Scientist: The target is VapC, a bacterial ribonuclease. What is the site like?

Colleague: It is mostly helical, with hydrophobic side chains bordered by charged ones and loops at the edges.

Scientist: The target's sequence is: MHSRVASLHARQVTGERVSPALVDTDILINFLRGRESARAFLAALSDQETPHVSVVSVAELYAGMRPSEEVATRDLIDCMVVLPITSEIAELAGRLKQETKGYALELDDCFIAATALIHSLRLATKNTRHYPFEDLDVTSPGNL

The starting design, a 72-residue minibinder, is: MTDELRRIKLLLMIELGIENYDGSSTAEDIEEALERVNEEDGTNYTIEELEESGIFEDFFERYRRLKREEAQ

How do they meet?

Colleague: The structures, like every change in binding, are predictions rather than measurements. The binder's first helix lays L10, M13 and I14 across a patch that includes the target's F31, L42, P51, L76 and C79. Its second helix adds I18 and Y21, and its D58 forms a salt bridge with the target's R74.

Scientist: Each step builds on the running best. What would you expect L11->F with Y21->T to do to binding?

Colleague: Probably weaken it. The binder's L11 only grazes the target's S46, while Y21 rests on the target's D75 and hydrogen-bonds to it. Neither replacement keeps a steady contact, and the binder shifts. Threonine may be too short to reach D75.

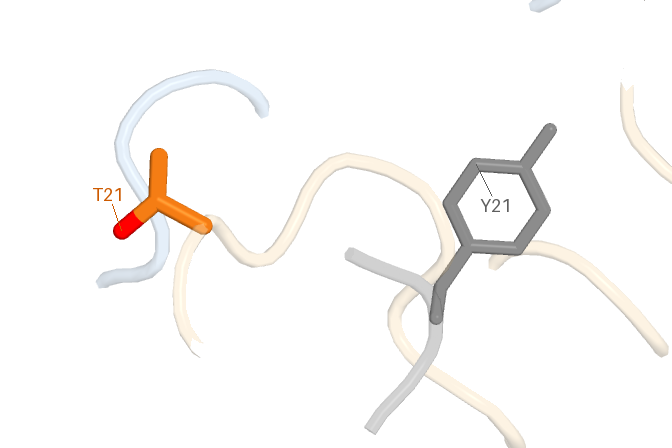
Y21->T, with the old binder laid onto the new pose, in the close-up colours of gray for old, orange for new and blue for target, though no target residue is near enough to draw. Each close-up shows one of several predicted models, with close polar atoms joined by dashes; a bond that most other predictions lack is treated as absent in the text.

Scientist: Could R7->Y with L10->A cost the binder some grip?

Colleague: Yes, the predicted grip loosens greatly. The binder loses any reliable placement. Its R7 had hydrogen-bonded to the target's D47 backbone, and L10 had covered the target's P51 and C79. Alanine presumably leaves a gap, though either swap could be responsible.

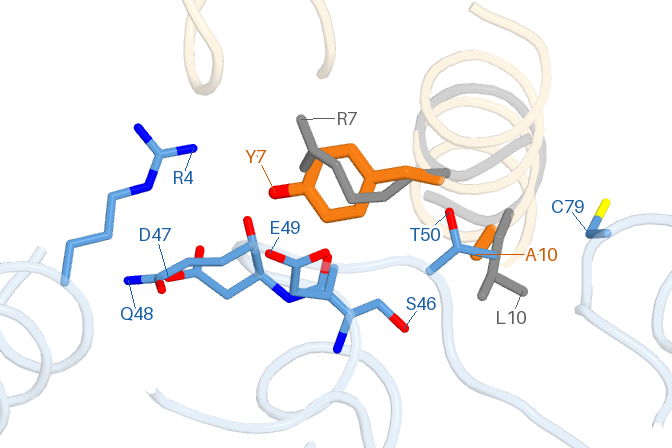
R7->Y and L10->A laid onto the earlier pose, near the target's S46 to T50 and C79.

Scientist: Say we engineer in M13->V and Y21->K. Gain, loss or no real change?

Colleague: A large predicted loss. Again no pose is convincing. The binder's M13 had spanned the target's A72, D75 and L76, which short, branched valine may not manage. Any attraction between the lysine and D75 apparently fails to compensate.

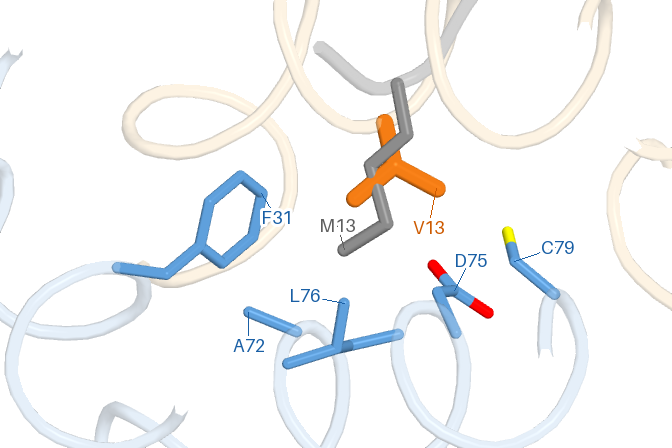
M13->V beside the target's F31, A72, D75, L76 and C79.

Scientist: Estimate whether R6->F with I14->E improves, impairs or maintains binding.

Colleague: It likely impairs it severely, leaving the placement uncertain. The binder's R6 had rested on the target's T50 and C79, and I14 on the target's F31, L42 and A43. Burying a charge among those three would plausibly be costly.

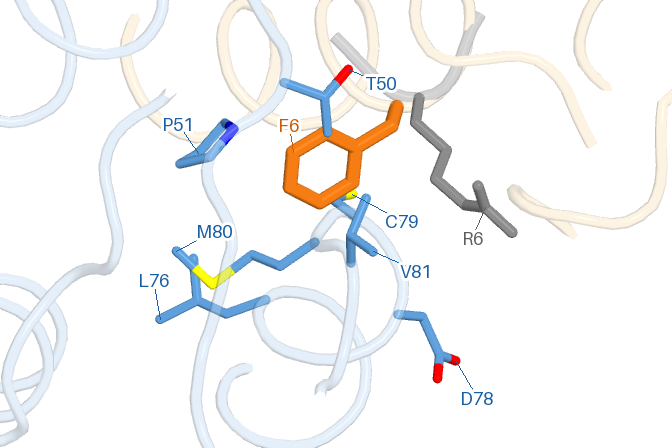
R6->F laid onto the earlier pose, near the target's T50, D78, C79 and M80.

Scientist: What do you expect from R7->I alone?

Colleague: Probably much weaker binding. Isoleucine still touches the target's S46, but loses E49 and the hydrogen bond to the D47 backbone. A new bond from the binder's D41 to the target's S3 doesn't make up for it. Arginine's reach and hydrogen-bond donors seem to matter here.

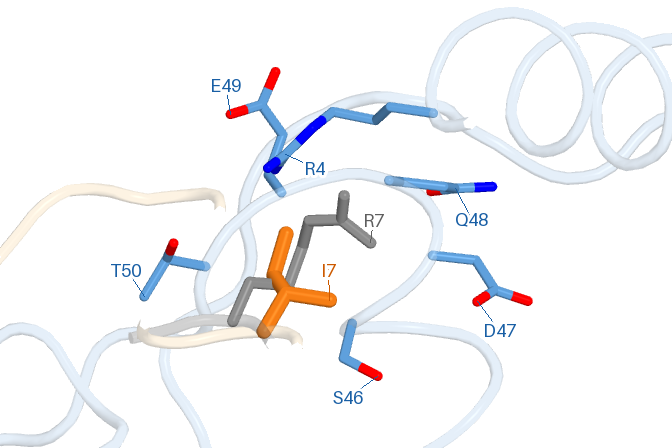
R7->I beside the target's S46, D47, E49 and T50.

Scientist: Could M13->S with Y21->F loosen the grip?

Colleague: Yes, sharply, in the prediction. Serine makes no lasting contact, and the binder moves. Phenylalanine lacks the hydroxyl for bonding to the target's D75 and settles against the target's A72 instead. Both losses may count.

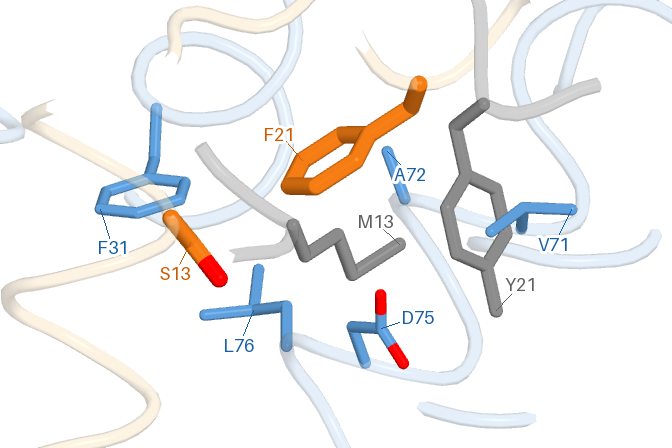
M13->S and Y21->F near the target's F31, A72, D75 and L76.

Scientist: Say we introduce F56->Q. Gain, loss or neither?

Colleague: A predicted loss. The binder's F56, in a loop, has no steady target contact, whereas glutamine meets the target's D75. The binder's R7 also gains a salt bridge to the target's D47. These added contacts don't explain the result.

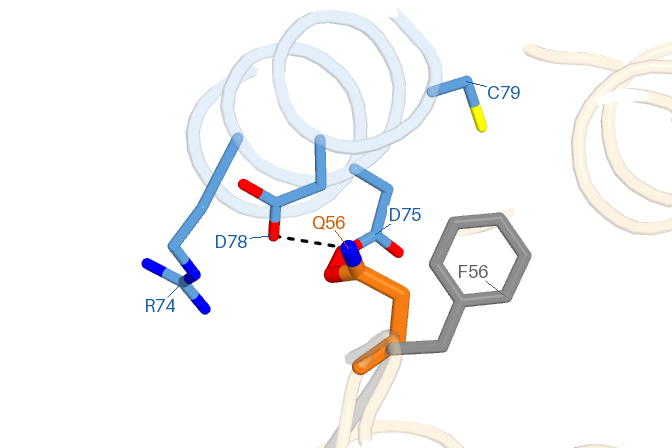
F56->Q near the target's R74, D75, D78 and C79.

Scientist: What is your estimate for D22->L with D41->S?

Colleague: Binding likely improves, and this becomes the running best. In the binder's second helix, D22 hardly reaches the target's A72, but leucine sits against it, a better match for a methyl group. Binder position 41 has no steady contact either way. The leucine is the visible explanation, though neither swap is tested alone.

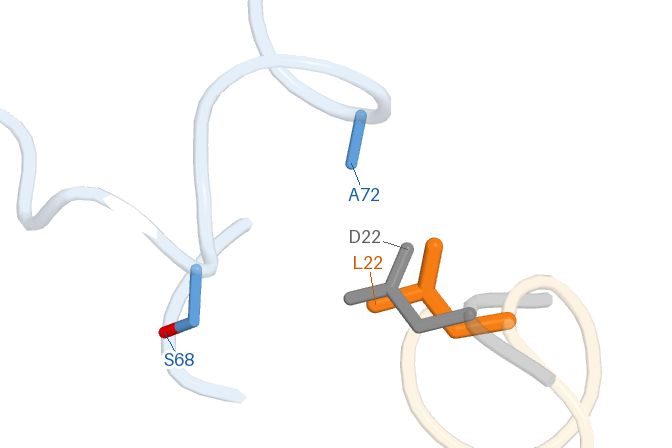
D22->L beside the target's S68 and A72.

Scientist: What should R7->E with L22->F do?

Colleague: Probably weaken binding. In the running best, R7 donates hydrogen bonds to the backbone of the target's S46 and D47. Glutamate cannot, and bonds to the target's T50 instead. Phenylalanine keeps the target's A72 and adds D75, so I suspect the lost arginine.

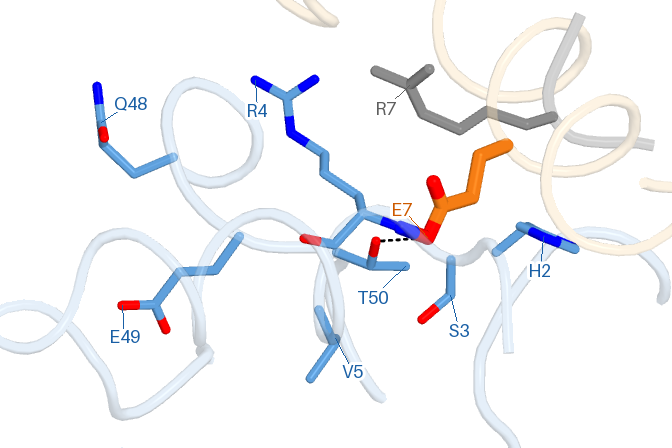
R7->E near the target's R4, Q48, E49 and T50.

Scientist: Could R6->A with M13->N cost some grip?

Colleague: Yes, a great deal is predicted to go. No dependable pose remains. The binder's R6 only brushes the target's D78 and C79, while M13 lies against the target's D75 and L76. That points toward the shorter, polar asparagine, without proving it.

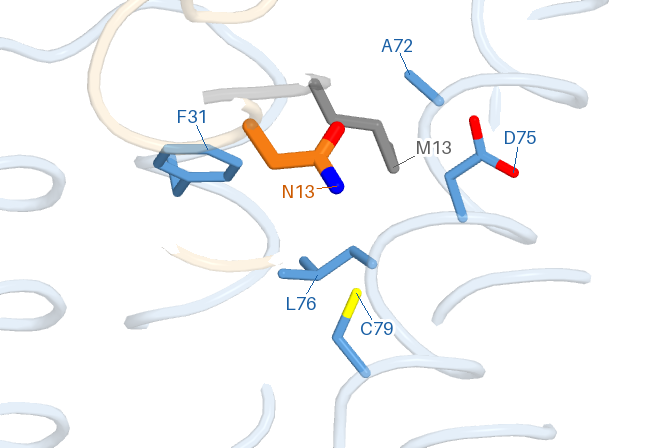
M13->N near the target's F31, A72, D75, L76 and C79.

Scientist: Say we put in I14->P and I18->N. Gain, loss or no change?

Colleague: A loss, as modelled. Proline, which tends to disrupt helices, touches the target's F31 and R39 but gives up L42, A43 and the backbone bond to R39. Asparagine leaves the target's F31 and L32. The binder shifts, gaining bonds through its D3 and R6 but losing those from R7, along with L10's contact with the target's P51.

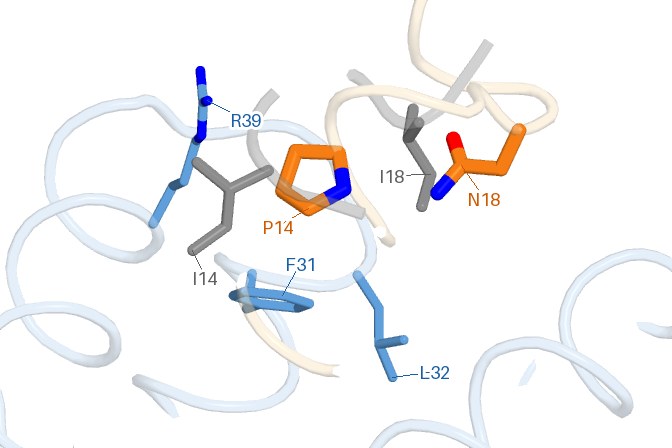
I14->P and I18->N, with the old binder laid onto the new pose, near the target's F31, L32 and R39.

Scientist: Does L10->R with L22->I improve, impair or maintain binding?

Colleague: It likely impairs it badly. The new arginine keeps the target's P51 and C79 and hydrogen-bonds to S46 and the C79 backbone, while the binder's K9 pairs with the target's D78. But the binder's R7 loses both backbone bonds, and isoleucine scarcely reaches the target's A72. The extra polar contacts may not repay placing a charge on a hydrophobic patch.

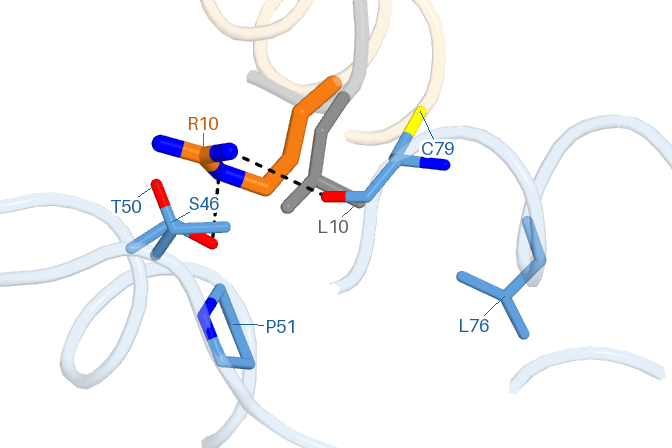
L10->R among the target's S46, T50, P51, L76 and C79.

Scientist: What would you expect of I18->P by itself?

Colleague: Probably weaker binding. The binder's I18 nestles against the target's F31 and L32, whereas proline meets only the target's G34. Lost hydrophobic contact is a reasonable explanation, perhaps with strain in the second helix.

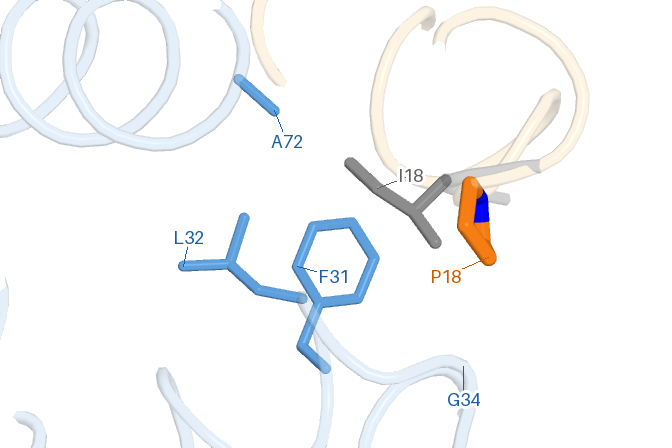
I18->P near the target's F31, L32, G34 and A72.

Scientist: Could L10->I with I14->V cost any grip?

Colleague: Yes, the computed grip loosens a lot. Valine keeps I14's partners with one carbon fewer. Isoleucine keeps the target's C79 but trades P51 for S46, and the binder's R6 gains contact with C79. Such modest changes hardly explain the drop, though exact shape may matter.

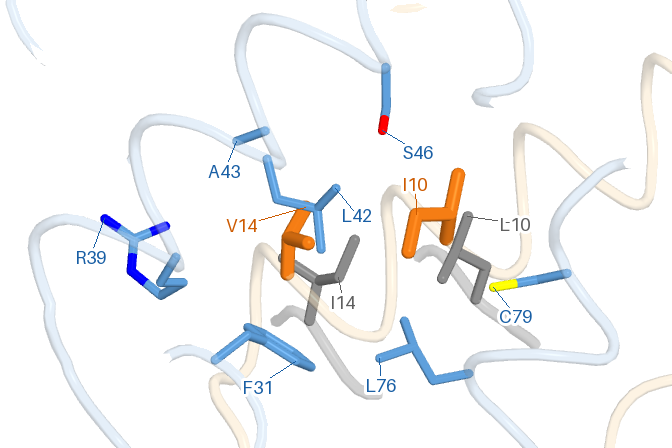
L10->I and I14->V near the target's F31, L42, A43, S46 and C79.

Scientist: Say we engineer in K9->F. Gain, loss or no real change?

Colleague: A predicted gain, making this the running best. The binder's K9 touches the target's C79 and forms a salt bridge with D75. Phenylalanine keeps only C79, but the binder's D3 now hydrogen-bonds to the target's T50, and R6 to the target's D78 backbone. A ring on cysteine, plus those bonds, seems worth more than the salt bridge.

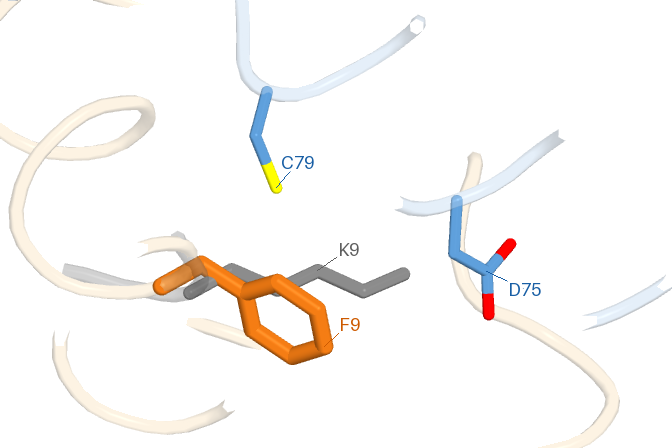
K9->F beside the target's D75 and C79.

Scientist: Estimate the effect of F56->G with D58->E.

Colleague: Binding likely improves, so both swaps carry forward. The binder's F56 by now lies on the target's D75, D78 and C79. Glycine all but withdraws, and the binder's I55 moves onto D75 and C79, while R6 lets go of D78. Glutamate keeps the target's V71 and the R74 salt bridge, despite nearing the like-charged D75. Glycine may let the loop settle, which glutamine might not, but neither swap is isolated.

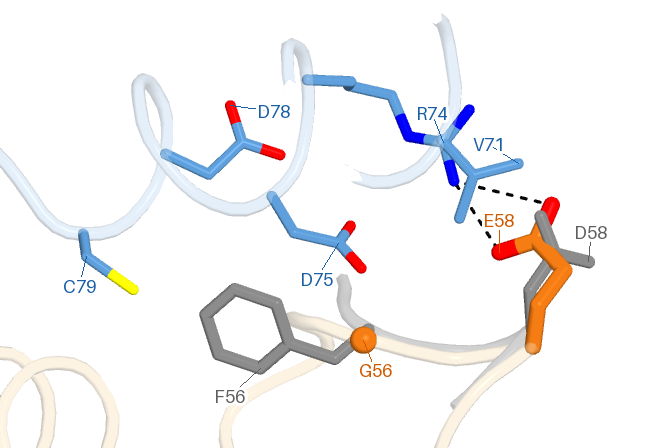
F56->G and D58->E near the target's V71, R74, D75, D78 and C79.

Scientist: Which design is best overall?

Colleague: That one, carrying K9->F, D22->L, D41->S, F56->G and D58->E. It is predicted to bind far better than the start, with a confidently modelled interface.

Its sequence is: MTDELRRIFLLLMIELGIENYLGSSTAEDIEEALERVNEESGTNYTIEELEESGIGEEFFERYRRLKREEAQ

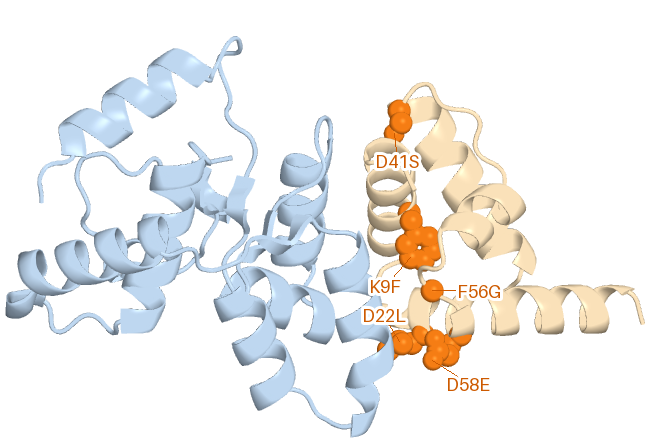
The final complex, with the target pale blue, the binder pale orange and the changed side chains as orange spheres.

Scientist: So what does this target want from a binder?

Colleague: The predictions favor a closely fitted hydrophobic face: the binder's L10 on the target's P51 and C79, M13 on L76, I14 on F31, L42 and A43, and I18 on F31 and L32. They also favor an aromatic ring at binder position 9 against the target's C79 and, less certainly, leucine at 22 against A72.

Around that face, they favor the binder's R7 bonding to the target's S46 and D47 backbone, Y21 bonding to D75, and an acid at 58 facing R74, with a small residue at 56 possibly helping I55 fit. They disfavor replacing R7, putting proline at 18, and shrinking, reshaping or adding polarity to the central side chains, although most of that last evidence comes from paired swaps.